The target is serine O-acetyltransferase from Micrococcales: MSEPRFSPTSARPRSLVTFIFQDQCETGAPPSSLLKALVRSVFSVRHTAVTLFRLAQAIGPCAPPLASLLKQFNHVVTGADLAWRCKVGPGLVLHHPTGVVWGPGIILGARCRVQQGVTIGGKGGSDEDGSPRIGANVILGAGSRVLGAIEIGDDCIVGANAVVLSDVPSGRTAVGIPARVLNPRASEGV

The starting binder is a nanobody, numbered sequentially along its chain: QVQLVETGGGLVQAGGSLRLSCVASGGTSSIFTVGWFRQAPGKERDFVAGIYIKDGDAYYQDSVKGRFTISRDNAKNTVYLQMNSLKPEDTAVYYCKAIVTTSSSGTGYAAVWGRGTLVTVSS

Predicted structure:
């Protein structure tokens, strides 16, 4: 199985502004300026959710209680409950932030598309269970659950309402409860 | 509906090179990513390389890193797989796959596969 593609290997941390721009580039026309990006973050709830998450991550190392308040504020205003102690690559799209929940310790690669009601997190109980590691360009269908110390490779599709409890190789589609990896066919869809 | 057609397969000696092409038609603005997969006899289809169409960001299975290069030409709606330093282990049917959006709201996604092209690497 290929390892998930996520690289935080930049010699310098990516700035908040760079993340905001890169996230918004994925939802239509790129913002033409920082001001336009900020206006979108105020007036479009899916951009609000992502921008508040990025802000909480930027502040978190210096001011954990303030980052936690931003997470709570984001939850109240957008419906997305996004832990900031995690690694999420650029180009994140929350198509509908309502009911999206992820826990600390998750890894989510670049350009992932996350639909409403998605849960990503450990199974709970013990720290040795770990958290999911999800690659780049992954589609997480509405209401799906990705749980436990599992790896989802690059370019995967997780079907709506799927409960993924086992690794998914790169390029595959996982569906069902519990999820099974589909054989490649011409008619795969979510 | 997006359709994908692979070309460029054939017989090549070990150490040689081939370039595969994946030509897309029908609704190509809906394509999110394109990937190459391969299937050796009796084995499952395995990921080889992928590319994000919008910016050309490419990613590879570890076994082909440094030998294979995926690229795109958006004007021709074509994705290429340049395969260098070929080994007998690379012998397989190579398939092109696209992830596409299926709704105008951007909330539906599907995978579309090509028919495949055979690559045989002889010693």
């Amino acid at each position: 199985m290929s390892e998930p593609r996520f690289s935080p290997t930049s010699a310098r941390p990516r700035s908040l502004v760079t993340f905001i721009f890169q996230d918004q580039c994925e939802t239509g026309a790129p913002p033409s300026s920082l001001l336009k990006a900020l206006v979108r973050s105020v007036f479009s709830v899916r951009h609000t959710a992502v921008t508040l998450f990025r802000l909480a991550q930027a502040i978190g190392p210096c001011a954990p209680p303030l980052a936690s308040l931003l997470k709570q504020f984001n939850h109240v205003v957008t419906g997305a409950d996004l832990a900031w102690r995690c690694k999420v690559g650029p180009g994140l799209v929350l198509h509908h932030p309502t009911g999206v929940v992820w826990g600390p310790g998750i890894i989510l690669g670049a350009r992932c598309r996350v639909q409403q009601g998605v849960t990503i997190g450990g199974k709970g109980g013990s720290d040795e269970d770990g958290s999911p590691r999800i690659g780049a360009n992954v589609i997480l269908g509405a209401g799906s659950r990705v749980l436990g110390a599992i790896e989802i490779g690059d370019d995967c599709i997780v079907g709506a309402n799927a409960v993924v409890l086992s690794d998914v190789p790169s390029g595959r589609t996982a569906v069902g409860i519990p999820a099974r990896v589909l054989n490649p066919r011409a008619s795969e869809g979510v | 509906q997006v359709q994908l057609v692979e070309t460029g397969g054939g017989l090549v000696q070990a150490g040689g090179s081939l370039r595969l092409s994946c030509v897309a038609s029908g609704g190509t603005s809906s394509i999110f990513t394109v990937g190459w997969f391969r299937q050796a006899p009796g084995k499952e289809r395995d990921f080889v390389a992928g590319i994000y169409i919008k910016d050309g960001d490419a990613y590879y299975q570890d076994s082909v890193k440094g030998r294979f290069t995926i690229s795109r030409d958006n004007a021709k709606n074509t994705v290429y797989l340049q395969m260098n330093s070929l080994k007998p282990e690379d012998t397989a049917v190579y398939y092109c796959k696209a992830i596409v959006t299926t709704s105008s709201s951007g909330t539906g996604y599907a995978a579309v596969w090509g028919r495949g092209t055979l690559v045989t690497v002889s010693s």

All structures and outcomes here are computed, and none has been tested by experiment.

## Step 1: CDR2 and CDR3 tyrosines

Y52G, Y59L and Y109T make the modelled interaction much weaker than in the parent, here the starting design. The binder's Y52 hydrogen-bonds to target E26, Y59 to target N137 and D155, and Y109 to target H95, while their rings cover nearby side chains. All three rings are lost, and the variant has no reliable placement on the target.

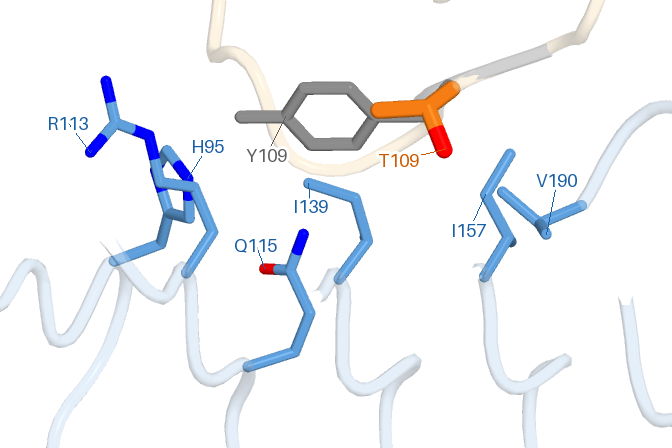
Y109T on the parent's pose near target H95, R113 and I139, with the old side chain gray, the new one orange and target residues blue. The close-ups each come from a single predicted structure, whose polar contacts are dashed; the description keeps to bonds found in a majority of the models.

## Step 2: Position 52 and CDR3

Y52W, I99R, Y109H and A110I give a far poorer predicted binder, with no dependable pose. The parent's I99 lies against target D155 and I157, whereas A110 only grazes the surface. Positions 52 and 109 stay aromatic, but their new rings may be unable to reproduce tyrosine's hydrogen bonds.

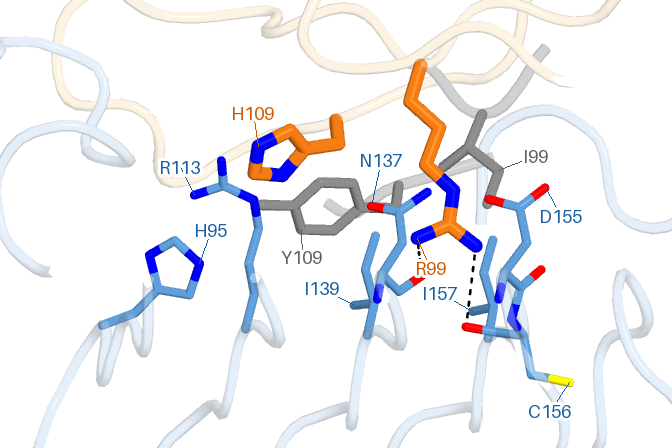
I99R and Y109H near target H95, R113, D155 and I157.

## Step 3: Aliphatic side chains

Y52L, Y59M and G106V are predicted to destabilize the complex severely, leaving its geometry uncertain. Leucine and methionine supply nonpolar bulk but lack the hydroxyls suited to target E26, N137 and D155. Valine also restricts the CDR3 backbone near target H95.

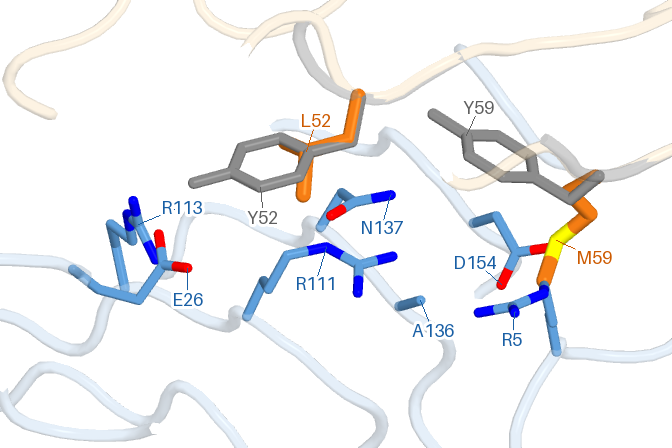
Y59M and Y52L on the parent's pose near target E26, R111, N137 and D154.

## Step 4: Charges in CDR2

With Y52E, Y59R and Y109I, the modelled interaction gets much weaker and no clear binding mode emerges. Glutamate at 52 would face target E26, plausibly exchanging a hydrogen bond for repulsion. Arginine at 59 could suit target D154 and D155, but cannot be judged separately here.

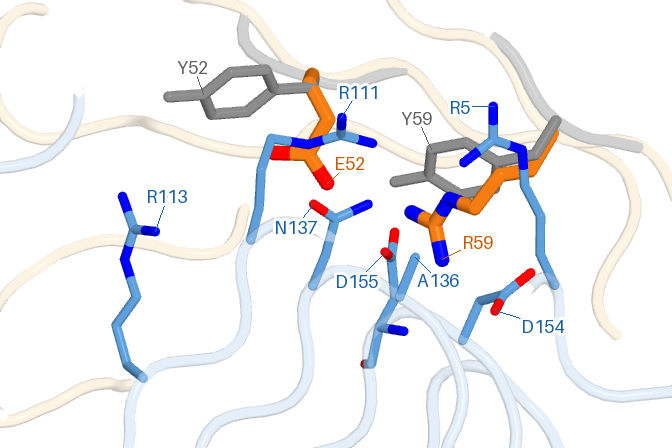
Y59R and Y52E on the parent's pose near target R111, D154 and D155.

## Step 5: Positions 50, 52 and 109

G50H, Y52H and Y109E are predicted to be strongly deleterious, and no trustworthy pose remains. The binder's G50 has no lasting target contact, so histidine adds bulk with no obvious partner. H52 has less reach toward target E26 than tyrosine, and any attraction between E109 and target R113 is insufficient in this combination.

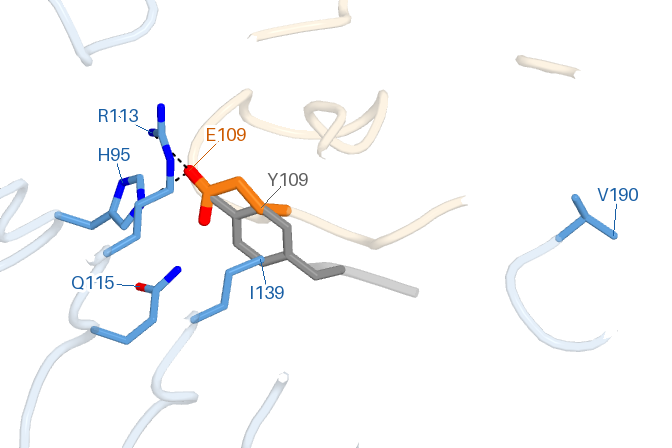
Y109E near target H95, R113 and I139.

## Step 6: CDR1 and CDR2

A far poorer predicted binder, again without a settled pose, results from F32Y, D55E and Y59D. The parent's F32 rests against target R113, N137 and I139, while D55 only brushes target R111. Aspartate at 59 would meet target D154 and D155, making charge repulsion a plausible contributor.

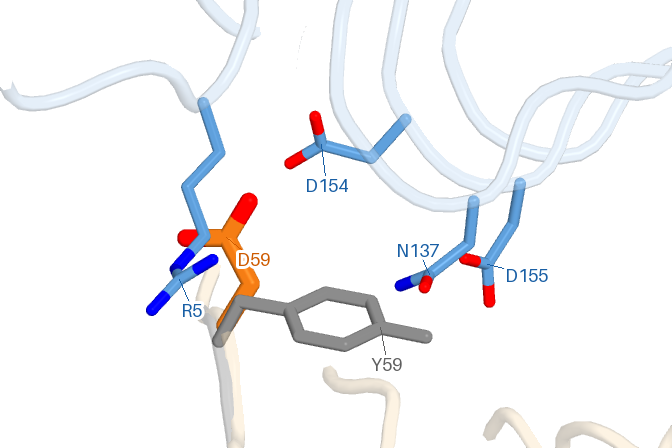
Y59D on the parent's pose near target R5, N137, D154 and D155.

## Step 7: Tyrosines and an aspartate

Y52K, D57G, Y59W and Y109G are predicted to destabilize the complex greatly. Besides the three tyrosines, the binder gives up D57, which forms salt bridges with target R5 and R111. The variant cannot be placed with confidence, and the starting design remains the parent.

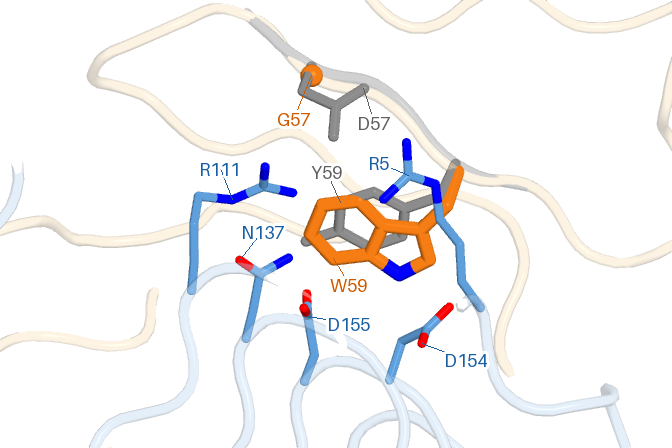
Y59W and D57G on the parent's pose near target R5, R111 and D155.

## Step 8: A leucine and three arginines

F32L, Y59R, K97R and T107R make the modelled interaction stronger, and all four are carried forward. The binder's R59 trades tyrosine's hydrogen bonds for a salt bridge with target D155, although it sits close to the like charge of target R111. R107 keeps a backbone hydrogen bond to target Q115 and reaches target H96. R97, like lysine, bonds to the backbone of target D155 and G171, while the smaller L32 retains only target R113.

Elsewhere, binder D55 gains a salt bridge to target R111 as binder D57 loses its bridge to target R5. The arginines' new contacts may outweigh the losses, but no single replacement can be credited.

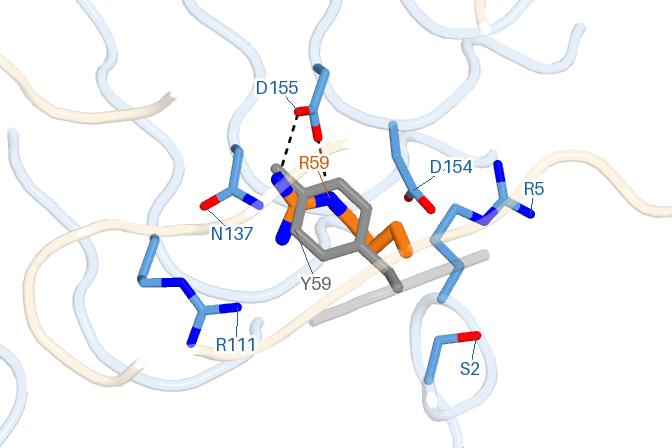
Y59R near target R111, N137, D154 and D155.

## Step 9: The three arginines revisited

R59Y, R97K and R107L give a far poorer predicted binder, so the parent stands. The pose shifts, and the binder's Y59 recovers hydrogen bonds to target N137 and D155 at the cost of the salt bridge. L107 scarcely reaches target H96 and Q115. Since K97 preserves the backbone bonds, positions 59 and 107 are the likelier causes.

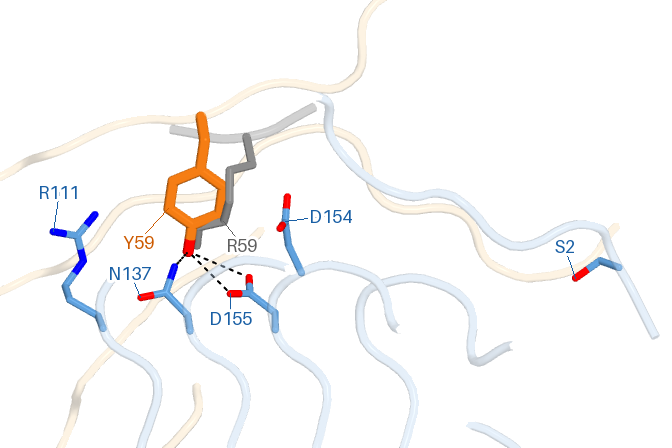
R59Y near target R111, N137, D154 and D155.

## Step 10: All three CDRs

The modelled interaction gets much weaker with L32K, T33I, D57E and G106R. The binder's I33 and E57 preserve their predecessors' contacts, and R106 stays marginal. However, K32 puts a positive charge beside target R113 where leucine offered a nonpolar surface, and binder R107 now approaches target R46. Repulsion from these target arginines may contribute.

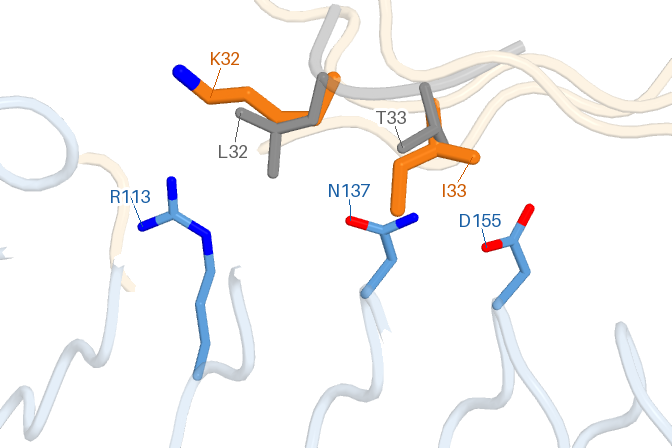
T33I and L32K near target R113, N137 and D155.

## Step 11: Positions 50, 59 and 109

G50L, R59I and Y109S are predicted to be highly deleterious. The nanobody adopts a different pose, with I59 against target V181 and S109 bonding to the backbone of target L147, A149 and L165. These contacts evidently do not compensate for leaving target D155, H95 and R113.

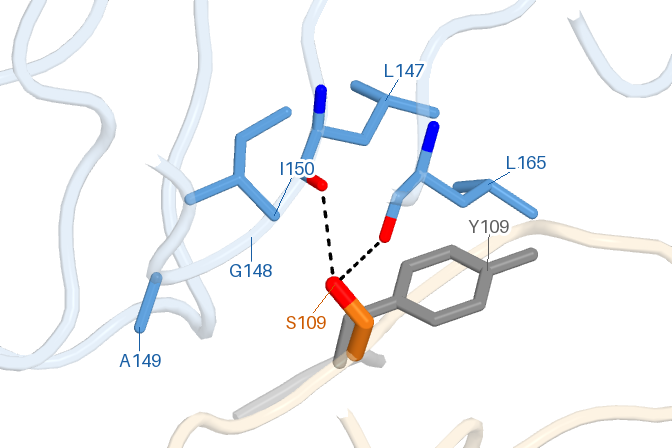
Y109S near target L147, A149 and L165, with the old binder laid onto the new pose.

## Step 12: Polar groups in CDR3

T101E, G108D and A111Q are predicted to stabilize the complex, and this variant becomes the parent. None of the old side chains contributes much contact. The binder's Q111 now lies along target I157 and hydrogen-bonds to target T173. E101 lightly meets target H95 and R113, and D108 has no steady partner. Glutamine makes the clearest addition, though the acids may also complement the nearby positive charge.

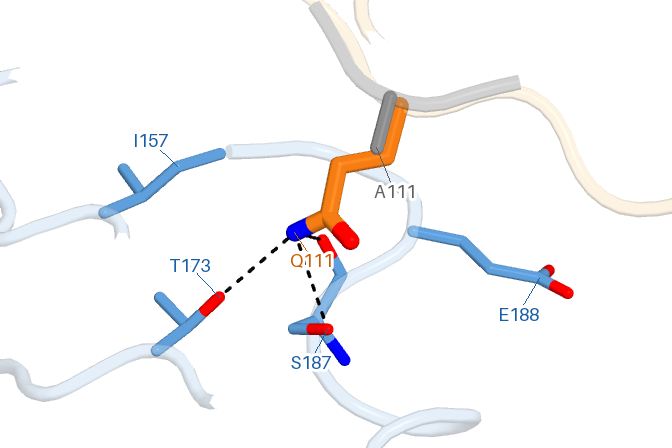
A111Q near target I157, T173 and E188.

## Step 13: Positions 29, 109 and 110

S29D, Y109E and A110K are predicted to be roughly neutral and are not kept. The binder's E109 preserves tyrosine's hydrogen bond to target H95 and contact with target R113 and I139, adding a salt bridge to that arginine. D29 and K110 find no lasting partners. Binder K54 gains a salt bridge to target E26, but hydrogen bonds from binder Y52 to target R113 and binder Q111 to target T173 disappear, so gains and losses may cancel.

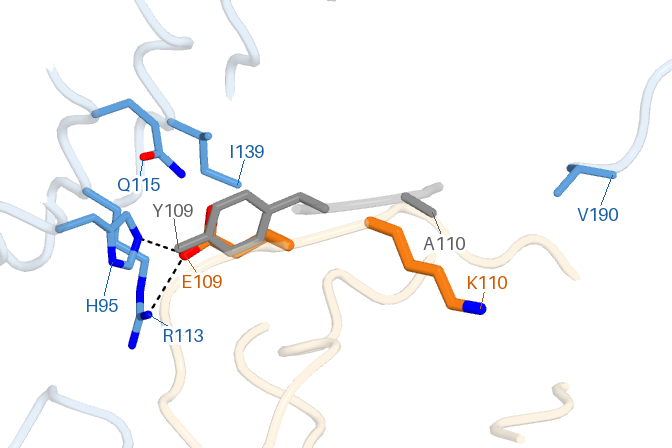
Y109E and A110K near target H95, R113 and I139.

## Step 14: Positions 52, 97 and 99

Y52L, R97S and I99Y make the modelled interaction much weaker, with no credible pose. Leucine cannot make the parent's hydrogen bonds to target E26 and R113. Serine is probably too short to reach the backbone of target D155 and G171, and tyrosine may crowd target I157.

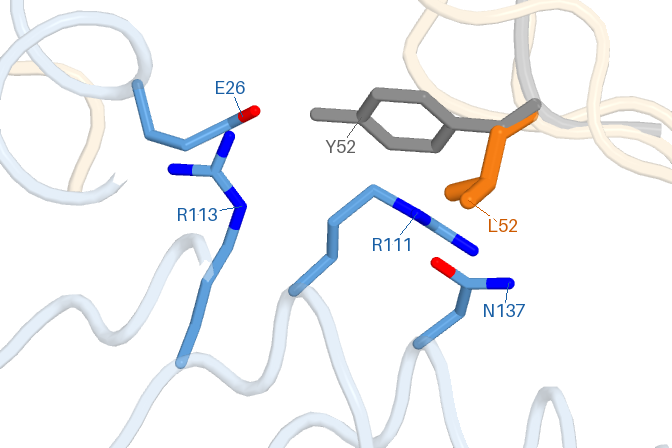
Y52L on the parent's pose near target E26, R111 and R113.

## Step 15: Positions 59, 97 and 111

R59Y, R97K and Q111Y yield a far poorer predicted binder whose placement is unresolved. The salt bridge to target D155 is again removed, and a rigid ring replaces the flexible glutamine beside target I157 and T173. Either could matter, while lysine at 97 has made the same backbone bonds as arginine in earlier poses.

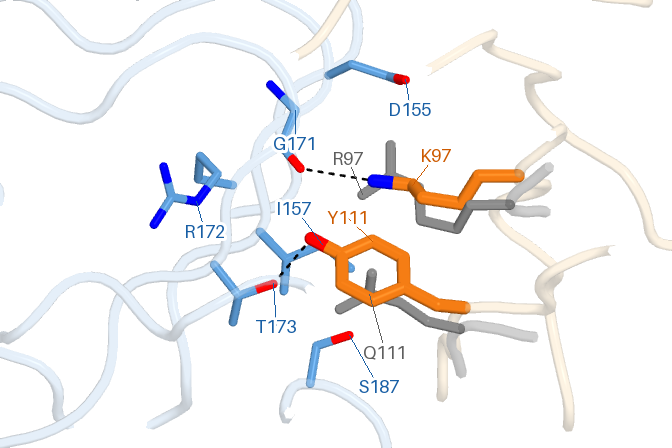
Q111Y and R97K near target D155, I157, G171 and T173.

## Step 16: Charges in CDR3

G106E, Y109E and A110K are predicted to be beneficial, and they pass into the parent. As in step 13, the binder's E109 bonds to target H95 and forms a salt bridge with target R113, while binder K54 pairs with target E26. Binder I99 now meets target I139. E106 loses glycine's backbone bond to target H95 and, like K110, has no steady contact.

This variant differs from that of step 13 only in having E106 and retaining S29. Neither residue holds the target directly, so the contacts do not readily explain the different outcome.

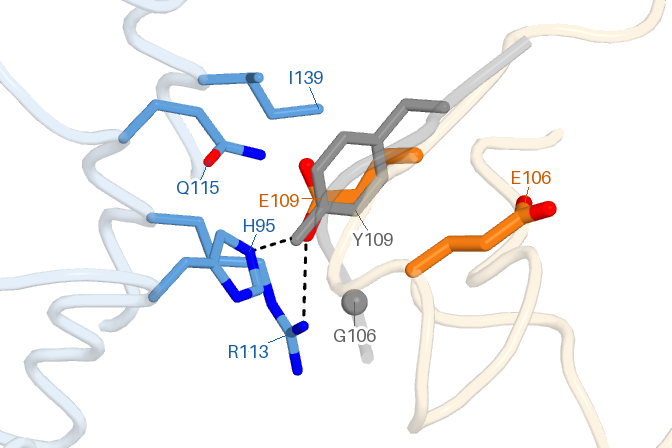
Y109E and G106E near target H95, R113, Q115 and I139.

## Step 17: Positions 59, 100 and 107

R59Y, V100I and R107L are predicted to destabilize the complex sharply. The binder's Y59 again substitutes hydrogen bonds for the salt bridge to target D155. L107 abandons target R46, H95 and Q115 for target T173, and I100 stays out of contact. The pose shifts and binder E109 loses its bond to target H95. As in step 9, the two arginines appear to help position the nanobody.

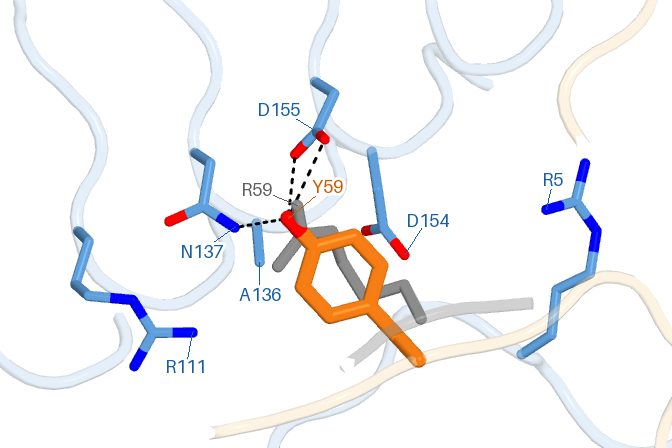
R59Y near target R111, N137, D154 and D155.

## Step 18: Aromatics at 57, 97 and 99

With D57W, R97Y and I99Y, the modelled interaction gets far weaker and the pose becomes uncertain. Tryptophan cannot replace the salt bridge to target R111. The tyrosines may fit poorly where the binder's R97 reaches the target backbone and I99 meets target I139.

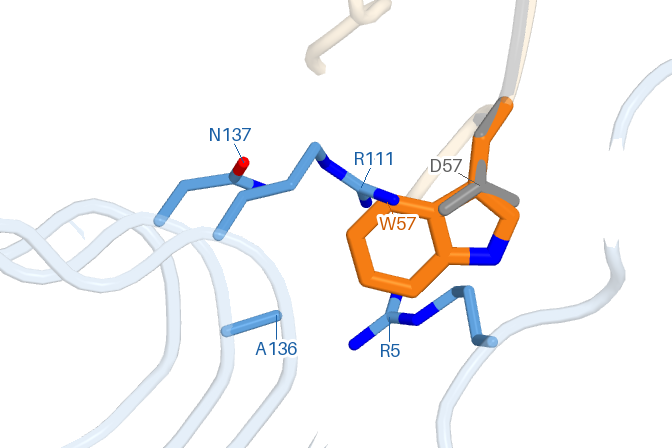
D57W on the parent's pose near target R5, R111 and N137.

## What the predictions favor

The best design comes from step 16 and combines the replacements of steps 8, 12 and 16. It has a confidently modelled interface and is a far better predicted binder than the start.

Its sequence is: QVQLVETGGGLVQAGGSLRLSCVASGGTSSILTVGWFRQAPGKERDFVAGIYIKDGDARYQDSVKGRFTISRDNAKNTVYLQMNSLKPEDTAVYYCRAIVETSSSERDEKQVWGRGTLVTVSS

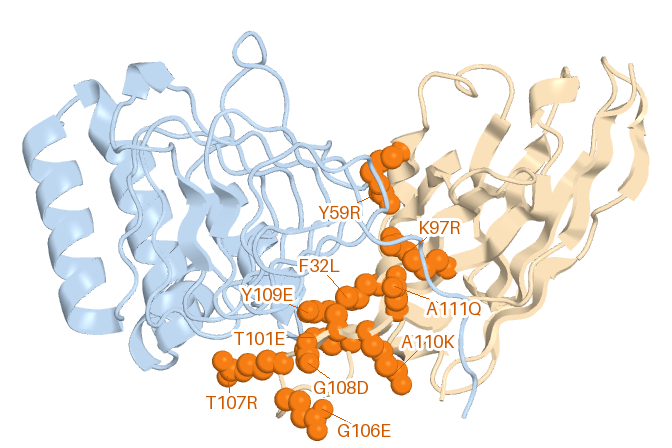
The final complex, with the target pale blue, the binder pale orange and side chains that differ from the start as orange spheres.

The predictions favor charges matched to each patch of the target. Binder D55 and D57 pair with target R111, and binder E101 and E109 with target R113. Binder K54 meets target E26, and binder R59 meets target D155. Long basic side chains also suit position 97, which bonds to the backbone of target D155 and G171, and position 107, which reaches target H95.

Among uncharged residues, the models favor tyrosine at binder position 52 against target E26 and R111, and modest side chains at 32, 99 and 111 against target R113, I139 and I157, respectively. The framework contributes too: binder F37 and F47 cover the target loop around G171, binder E44 pairs with target R172, and binder R45 and W113 rest against target P184.

The predictions argue against replacing binder Y52, enlarging I99, or giving up R59 and R107 together. They also caution against like charges at the contact, such as lysine at 32 or aspartate at 59. Because every step combines several replacements, these preferences are inferences from patterns and contacts.